The target is the lipoyl-binding domain of the glycine cleavage system H protein from Aromatoleum aromaticum.

Target sequence: SLTIGVTDHAQEALGDVVFLELPEAGRQLAAGEACAVIESVKAASDIYAPVDGEVIASNQDAVDAPESVNADAYAAWLFKLK

Starting antibody Fv, numbered sequentially along each chain: VH: QVQLVQSGAEVKKPGSSVKVSCKASGGNFRRFWISWVRQAPGQGLEWMGWISGRSGYANYAQKFQGRVIITADESSNTAYMELNSLKSEDTAVYYCAKALMVPDGNTPIMLPVGFDIWGQGTMVTVSS VL: DIVLTQTPLSLPVSLGDQASISCRSSQSLVDSFGNTYLHWYLQKPGQSPKLLIYKASNRASGVPDRFSGSGSGTDFTLKISRVEAEDLGVYFCSQDLEVPGITFGAGTKLELK

The two are predicted to dock like this:
């Protein structure tokens, strides 16, 4: 499986994350398709699928506590594809 | 063609509250960040706070923290600003304004760089 | 609080003149990635502000090329190469480097002599 997160640059540029919208498990994604949204106190980003694949998991803990994305950029994951 | 249309002028007594609406048409309200900016007669512009149409997260200037509440109703494409405990110095034209969001280089991150669309303004007069 | 100081506060001109307006920031408006958060607006009497220049030098949609912005760090300039009647009004600079904390300059009134 492939684990999708944000780059260190994106995390720094966004600042404090306040909102995530992630794809549901079972959704089929095409490469380049906008599939998630991350918003901070001042910025927003669409997140695009890097490859074709099916979503097998989304990080509900991050959706419930978006600030965790800033707290541990190394460990922060958003969703997984197969 | 995005447009922002605000509610009409208000006359209020000191100590009361006012709630101004800002209805967006055109574009995608979920991608909008709507600010509230006021201008007292003969004076400059003062940012009060803003809200994301998608998340409903509001952020406020320190001067107004505790007195202003900014909300958004995605279903009606409308943002609201409520200012409490009005004083005569709150007499001003209140504008809503949409942030211009531009890419950060070649990344998918969109950053606010000023306000490209403004409402027509709402005059709020506070007098005894 | 980032303070923006505009000079002059009043700029009398004749139509066809070149005009130049300064905005100085109390601190750098450049982030660690090189983005500059200085913007210019025109407010005509009885109207809402209109965005002219964003990120110091980029003209907003529909803004004529006689308007240009320049500067970096703390010192910024708006120039109008040939003033037209439609250009009269009050010019504001603004910064949004940090939110909350968006601020505006006090304005420069461009008016006929």
């Amino acid at each position: 499986s492939l684990t999708i997160g944000v780059t260190d640059h994106a995390q720094e540029a966004l600042g404090d994350v306040v909102f995530l919208e992630l794809p549901e498990a079972g959704r089929q994604l095409a490469a380049g398709e906008a599939c998630a949204v991350i918003e901070s106190v001042k910025a927003a980003s669409d997140i695009y699928a890097p490859v074709d694949g099916e979503v097998i998991a989304s990080n509900q803990d991050a959706v419930d506590a978006p600030e965790s994305v800033n707290a541990d950029a190394y460990a922060a994951w958003l969703f997984k594809l197969k | 063609q995005v447009q922002l249309v605000q509610s009409g002028a208000e006359v209020k007594k000191p100590g009361s509250s006012v709630k101004v609406s800002c209805k967006a048409s055109g574009g995608n309200f979920r991608r909008f960040w709507i600010s509230w900016v006021r201008q007292a007669p003969g004076q400059g512009l003062e940012w009060m706070g803003w809200i994301s149409g998608r998340s409903g997260y509001a952020n406020y200037a320190q001067k107004f923290q505790g007195r202003v509440i900014i909300t958004a109703d995605e279903s009606s494409n409308t943002a609201y600003m409520e200012l409490n405990s009005l004083k005569s110095e709150d007499t001003a034209v209140y504008y809503c304004a949409k942030a211009l969001m531009v890419p950060d280089g070649n990344t998918p991150i969109m950053l606010p760089v000023g306000f490209d669309i403004w409402g027509q303004g709402t005059m709020v007069t506070v007098s005894s | 609080d980032i303070v923006l100081t505009q000079t002059p506060l009043s700029l009398p001109v004749s139509l066809g003149d070149q005009a130049s307006i300064s905005c100085r920031s109390s601190q750098s408006l450049v982030d660690s990635f090189g983005n500059t958060y200085l913007h210019w607006y025109l407010q005509k009497p009885g109207q809402s502000p209109k965005l002219l220049i964003y990120k110091a030098s980029n003209r907003a949609s529909g803004v004529p090329d006689r308007f240009s912005g320049s500067g970096s760090g703390t010192d910024f300039t708006l120039k109008i190469s040939r003033v037209e009647a439609e250009d009269l009004g009050v010019y504001f600079c603004s910064q949004d480097l940090e939110v909350p904390g968006i601020t505006f300059g006090a304005g420069t009134k461009l008016e006929l002599k």

Every structure here, and every verdict on whether binding rises, falls or holds, comes from computation rather than measurement.

## Candidate 1

Q: Would heavy P112M hurt the starting antibody's grip on the target?

A: No, it is predicted to improve it. In CDR-H3, the proline only grazes target K42, whereas methionine forms a backbone-to-backbone hydrogen bond with it. Proline has no amide hydrogen to donate, so the gain may owe more to the backbone than to methionine's side chain. Heavy W33 also gains contact with target K42 and A43, and heavy W50 with target V41. This becomes the reference, the design that subsequent mutations build on.

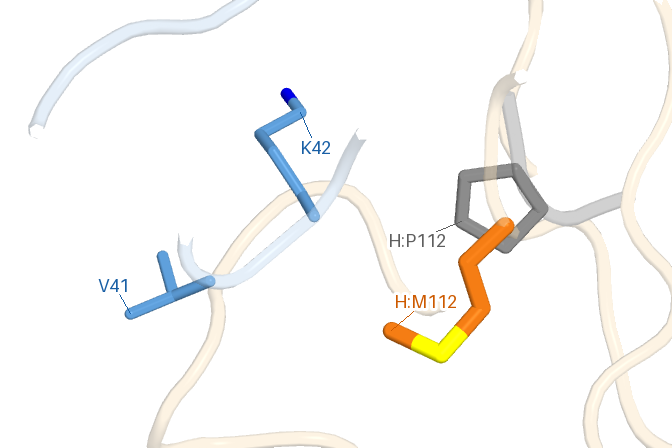
Heavy P112M beside target V41 and K42, with the old side chain gray, the new one orange and target residues blue. These views use one predicted model apiece and draw its polar contacts as dashes; the text goes by what most predictions agree on, which may be fewer bonds.

## Candidate 2

Q: Does heavy S55T gain or lose affinity compared with the reference?

A: It loses predicted affinity, so serine stays. Both residues rest against target F19 from CDR-H2. Threonine's extra methyl may be awkward here, but the contacts do not explain the loss.

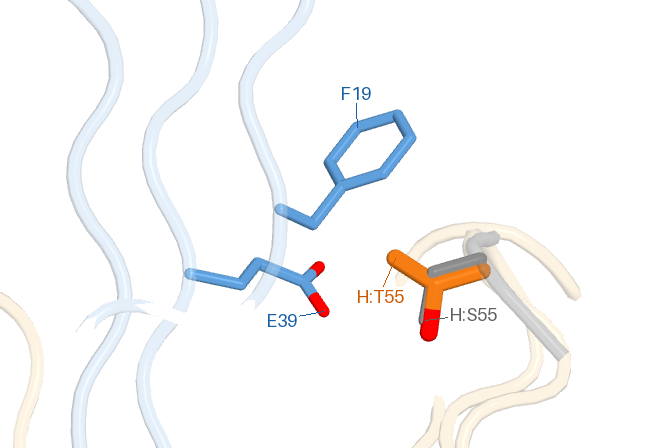
Heavy S55T with target F19 and E39.

## Candidate 3

Q: Does binding rise after heavy W33N with light F33N/V99N?

A: No, it is predicted to fall, and the set is dropped. Heavy W33 in CDR-H1 covers target E39, V41, K42 and A43, while asparagine just brushes E39. Light N33 in CDR-L1 keeps target H9 and bonds to its backbone, but gives up E12 and A13. Light N99 in CDR-L3 adds a hydrogen bond to the target V41 backbone, and heavy R54 loses its salt bridges to target E21 and E39. The new bonds probably cannot repay so much lost contact, though no single mutation can be blamed.

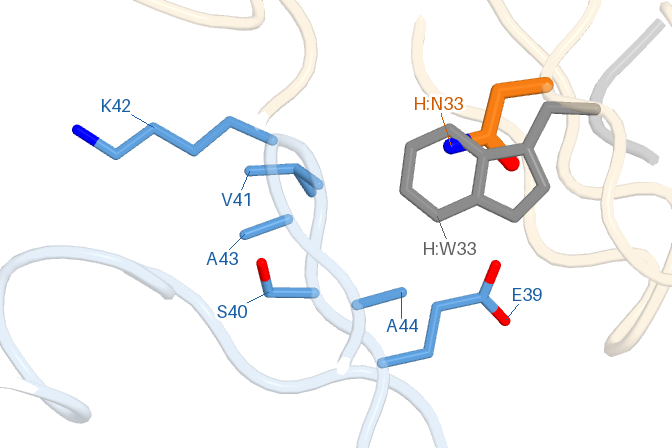
Heavy W33N with target E39 through A44.

## Candidate 4

Q: Would light Y37E weaken the hold on the target?

A: Yes, the model expects weaker binding. This CDR-L1 tyrosine lies against target K42. Glutamate could in principle pair with a lysine, but it makes no lasting contact. Heavy W33 also loses target K42 and A43, while light V99 and heavy L111 respectively pick them up. The ring seems to seat the lysine better than an opposite charge does, and it is kept.

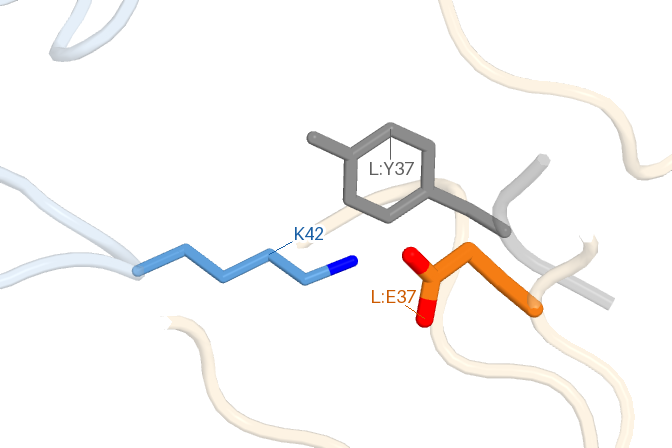
Light Y37E with target K42.

## Candidate 5

Q: Is affinity gained or lost with heavy R54Y and light F33I/V99T?

A: It is gained, by prediction. In CDR-H2, heavy R54 forms salt bridges with target E21 and E39. Tyrosine gives these up, but lies across target F19, E21 and V37 and hydrogen-bonds to E21, which suits a partly greasy, partly acidic patch. Light I33 preserves the contacts with target H9, E12 and A13, and light T99 bonds to the target V41 backbone, where valine made only glancing contact. Light D31 gains a salt bridge to target K42 as heavy R30 loses one to target E21. The three mutations share the credit and all enter the reference.

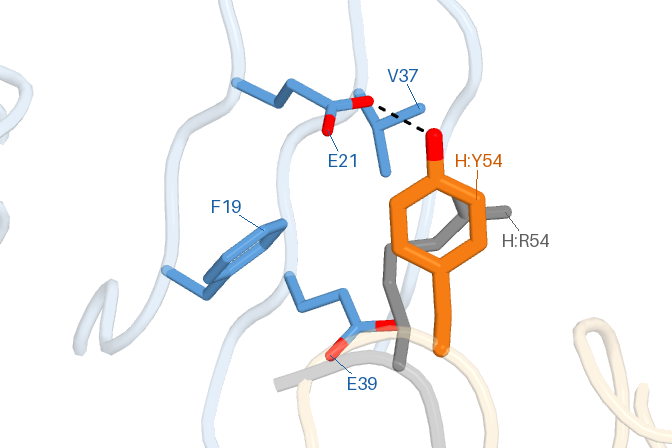
Heavy R54Y with target F19, E21, V37 and E39.

## Candidate 6

Q: Does heavy Y57T raise binding?

A: No, computed binding falls sharply. The CDR-H2 tyrosine leans on target V18, and threonine has no stable contact with the target. It is probably too short to cover that hydrophobic side chain, so tyrosine remains.

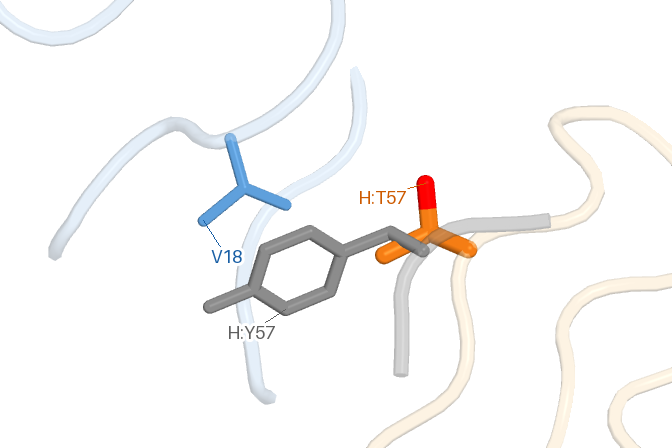
Heavy Y57T with target V18.

## Candidate 7

Q: Would heavy W50S/Y54L/M110L loosen the antibody's grip?

A: Yes, a looser grip is predicted, and none is retained. Serine at heavy 50 in CDR-H2 abandons the tryptophan's contact with target V41. Heavy L54 keeps target F19 and V37 but loses E21. Heavy L110 in CDR-H3 preserves the backbone bond to target A44. Nearby, heavy W33 shifts from target K42 and A43 toward E39, heavy Y57 reaches target V41, and heavy I109 leaves target L14. Removing two aromatic rings is a plausible cause, but their effects are mixed together here.

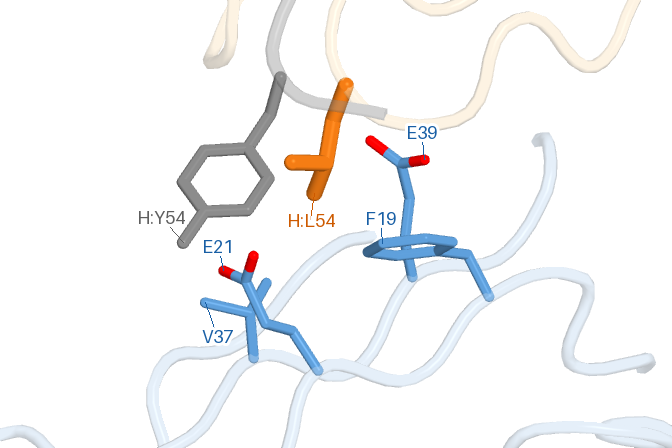
Heavy Y54L with target F19, E21, V37 and E39.

## Candidate 8

Q: Compared with the reference, does heavy Y57K gain or lose affinity?

A: It loses a great deal in the model and is set aside. Lysine only skims target V18 and F19. Heavy Y54 also slips from target F19 and E21 toward A44, while heavy W33 gains a bond to target E39. Length alone apparently cannot replace a ring, and a charged tip is a poor match for valine.

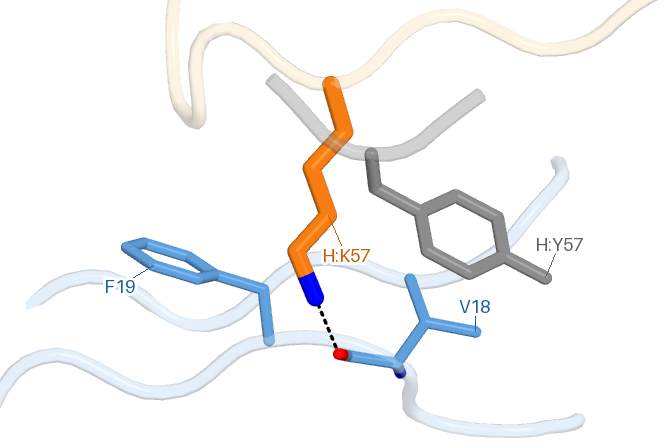
Heavy Y57K with target V18 and F19.

## Candidate 9

Q: Does binding go up with light T99F?

A: No, it is predicted to stay about flat. Threonine's hydrogen bond to the target V41 backbone gives way to phenylalanine's nonpolar contact with the same residue. The two seem to be worth about the same, and the reference keeps threonine.

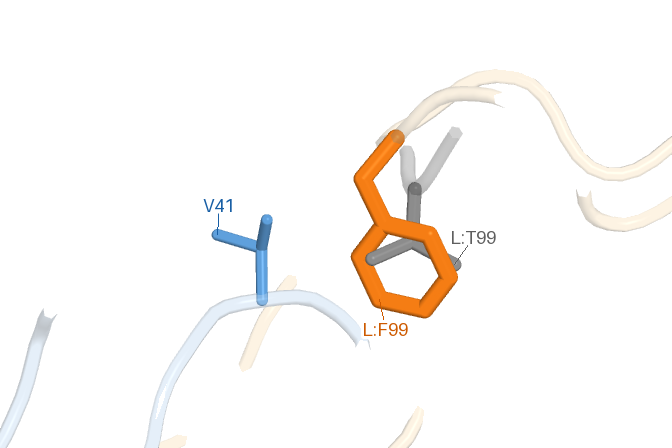
Light T99F with target V41.

## Candidate 10

Q: Would heavy N106D hurt binding?

A: No, predicted binding improves, and this becomes the reference. Neither asparagine nor aspartate at this CDR-H3 position has a persistent contact with the target, so the contacts offer no explanation. The added charge might influence the loop's shape, but that is conjecture.

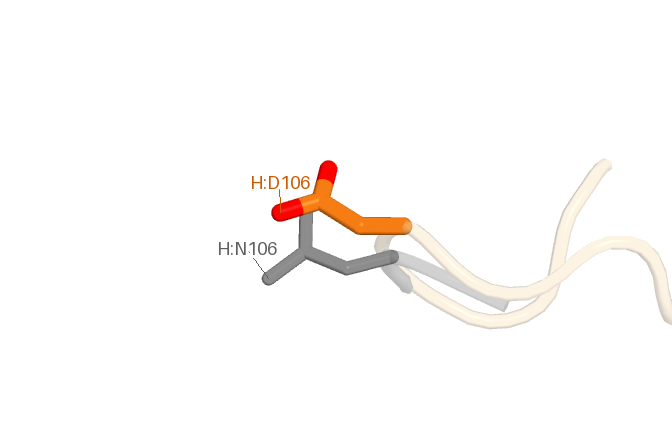
Heavy N106D, with no target residue near enough to be drawn.

## Candidate 11

Q: Does heavy S55G/D104M/P108R gain or lose affinity?

A: It suffers a large predicted loss and is discarded. Glycine at heavy 55 bonds to target E39 through its backbone but loses serine's contact with F19. In CDR-H3, heavy M104 trades a hydrogen bond to target H9 for contact with A13, which heavy I109 relinquishes. Heavy R108 keeps proline's backbone bond to target S45 and its contact with Y48. Lost contacts could be responsible, as could floppier loops with glycine added and proline removed; this candidate cannot separate them.

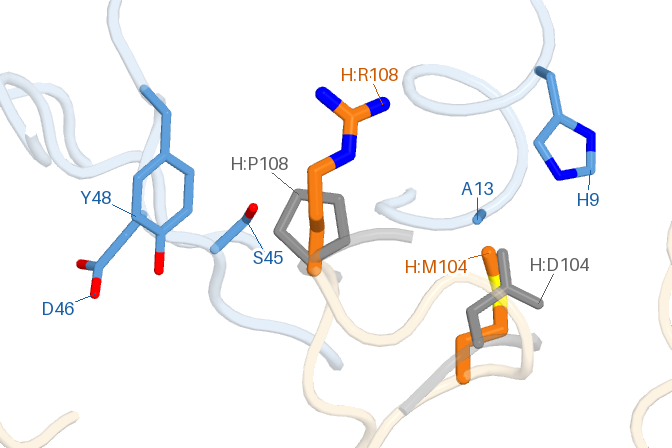
Heavy P108R and D104M with target H9, A13, S45, D46 and Y48.

## Candidate 12

Q: Does binding rise after heavy S52D?

A: No, it is predicted to drop steeply. This CDR-H2 serine hydrogen-bonds to target E39, whereas aspartate puts a negative charge beside that glutamate. A favorable pairing probably turns into repulsion, so serine is retained.

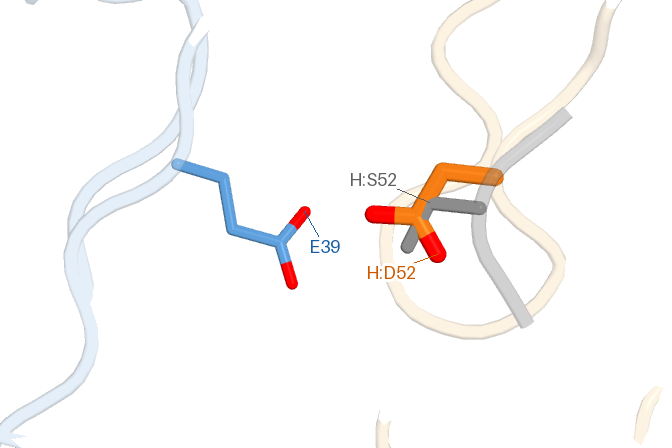
Heavy S52D with target E39.

## Candidate 13

Q: Would heavy Y54L on its own hurt the grip?

A: Yes, it is expected to weaken it. Leucine touches target F19, V37 and E39, but loses both the contact and the hydrogen bond with E21. Heavy R30 recovers its salt bridge to target E21, apparently without making up the difference. Tyrosine stays, and this mutation may account for part of the predicted loss in candidate 7.

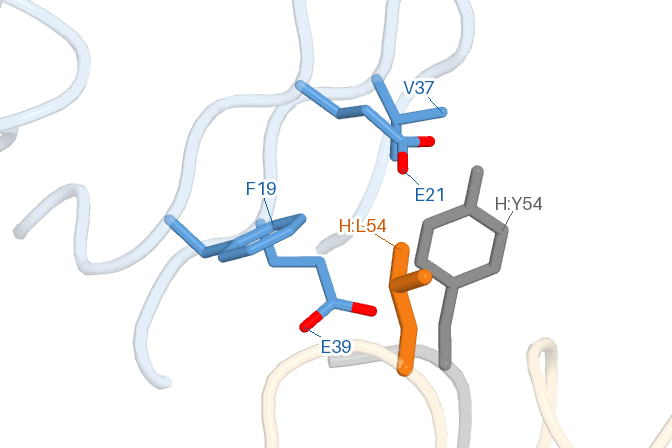
Heavy Y54L with target F19, E21, V37 and E39.

## Candidate 14

Q: Does affinity climb or decline with heavy M101I?

A: Computed affinity declines markedly, so methionine is kept. This CDR-H3 residue has only a faint contact with target A44, and isoleucine has no dependable one. More tellingly, heavy W33 leaves target V41 and K42 for A44. The flexible methionine may help position that tryptophan in a way branched isoleucine cannot.

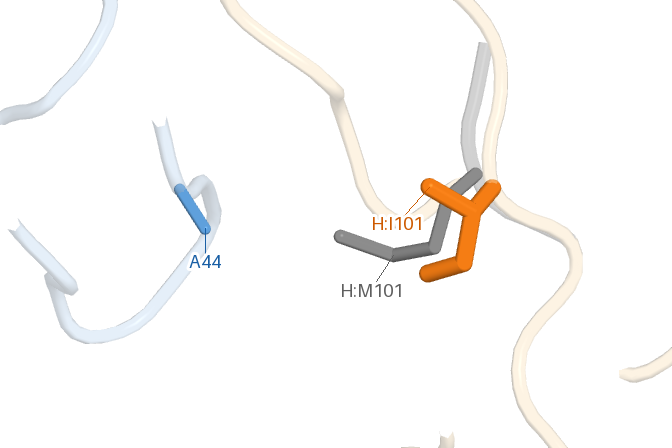
Heavy M101I with target A44.

## Candidate 15

Q: Does heavy Y57F increase binding?

A: No, modelled binding is essentially level, and the reference is unchanged. Phenylalanine rests on target V18 just as tyrosine does. Alongside the threonine and lysine results, this suggests that the ring matters and the hydroxyl is dispensable.

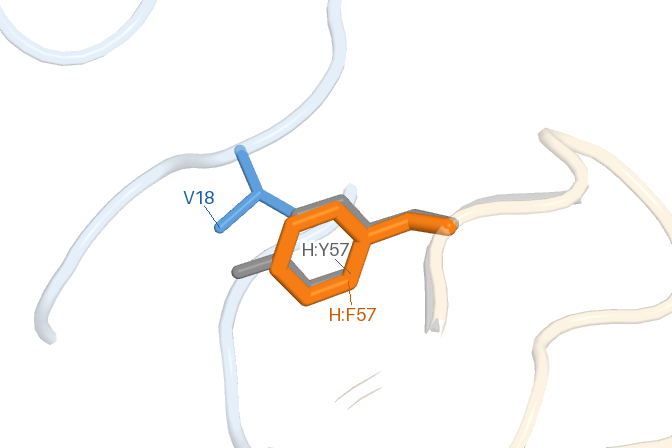
Heavy Y57F with target V18.

## Candidate 16

Q: Would light S32R harm the hold on the target?

A: No, binding is predicted to hold steady. The CDR-L1 serine scarcely reaches target E12, while arginine lies against it and forms a salt bridge. Shedding water and immobilizing a long side chain may cancel what the bridge offers. Without a clear gain, serine stays.

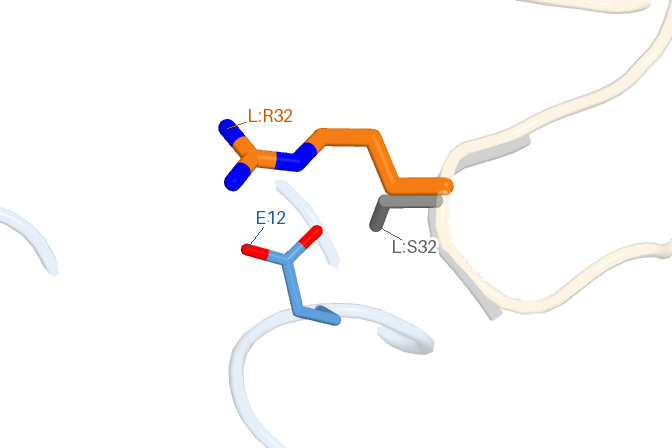
Light S32R with target E12.

## Candidate 17

Q: Does heavy Y54P gain or lose affinity against the reference?

A: It loses heavily in the prediction and is not adopted. Proline touches only target E39, giving up F19, V37 and the bond to E21. The loss exceeds that with leucine, which fits the idea that covering F19 and V37 matters, though proline may also distort the loop.

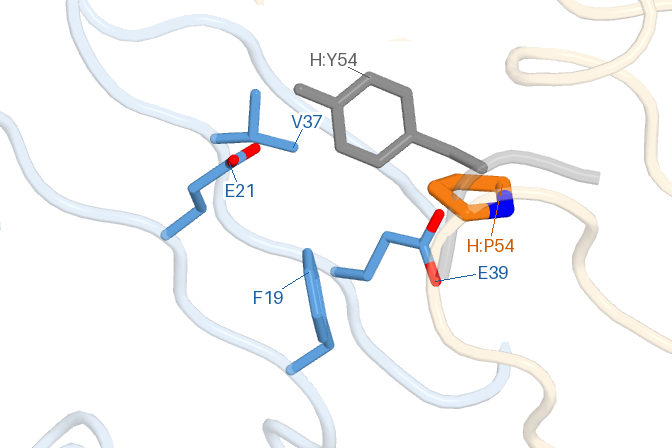
Heavy Y54P with target F19, E21, V37 and E39.

## Candidate 18

Q: Does binding rise with light S32K?

A: No, predicted binding is about the same, and serine remains. Lysine makes fuller contact with target E12 but forms no salt bridge. As with arginine, reaching this glutamate seems to bring little benefit.

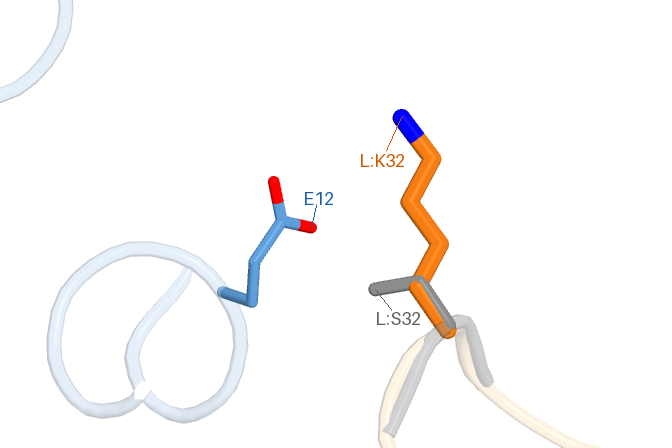
Light S32K with target E12.

## The resulting design

The best design is candidate 10, which carries heavy R54Y/N106D/P112M and light F33I/V99T. It is predicted to bind far better than the starting antibody, and its interface is modelled with confidence.

Final sequence: VH: QVQLVQSGAEVKKPGSSVKVSCKASGGNFRRFWISWVRQAPGQGLEWMGWISGYSGYANYAQKFQGRVIITADESSNTAYMELNSLKSEDTAVYYCAKALMVPDGDTPIMLMVGFDIWGQGTMVTVSS VL: DIVLTQTPLSLPVSLGDQASISCRSSQSLVDSIGNTYLHWYLQKPGQSPKLLIYKASNRASGVPDRFSGSGSGTDFTLKISRVEAEDLGVYFCSQDLETPGITFGAGTKLELK

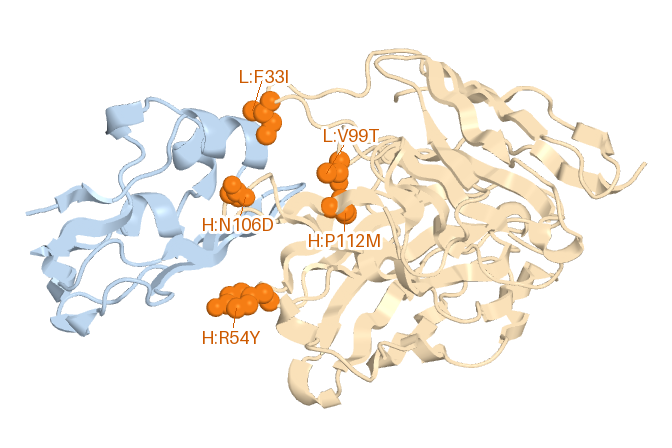
The final complex, with the target pale blue, the antibody pale orange and the side chains that differ from the start as orange spheres.

## What this target wants

The predictions favor aromatic cover for the target's hydrophobic strand residues: a tyrosine at heavy 54 that spans F19 and V37 while bonding to E21, and tyrosine or phenylalanine at heavy 57 over V18. Target E39 is best met by small, neutral hydrogen-bond donors, the serines at heavy 52 and 55.

Around target V41 and K42, the favored design keeps heavy W33, heavy W50 and light Y37, with heavy M101 as likely support and light D31 supplying a salt bridge. CDR-H3 contributes backbone hydrogen bonds from heavy P108, M110 and M112 to target S45, A44 and K42. Heavy I109 and light I33 give nonpolar contact to the target helix, heavy D104 bonds to target H9, and heavy R31 pairs with target D46. Aspartate is preferred at heavy 106 for reasons the contacts leave open, while light 32 and 99 tolerate the quite different side chains tried there alone.

The predictions argue against a negative charge at heavy 52, proline at heavy 54 or 112, branching at heavy 55 or 101, and replacing the contacting aromatics at heavy 54, heavy 57 or light 37 with the non-aromatic residues tried. An added salt bridge or hydrogen bond does not by itself promise better predicted binding.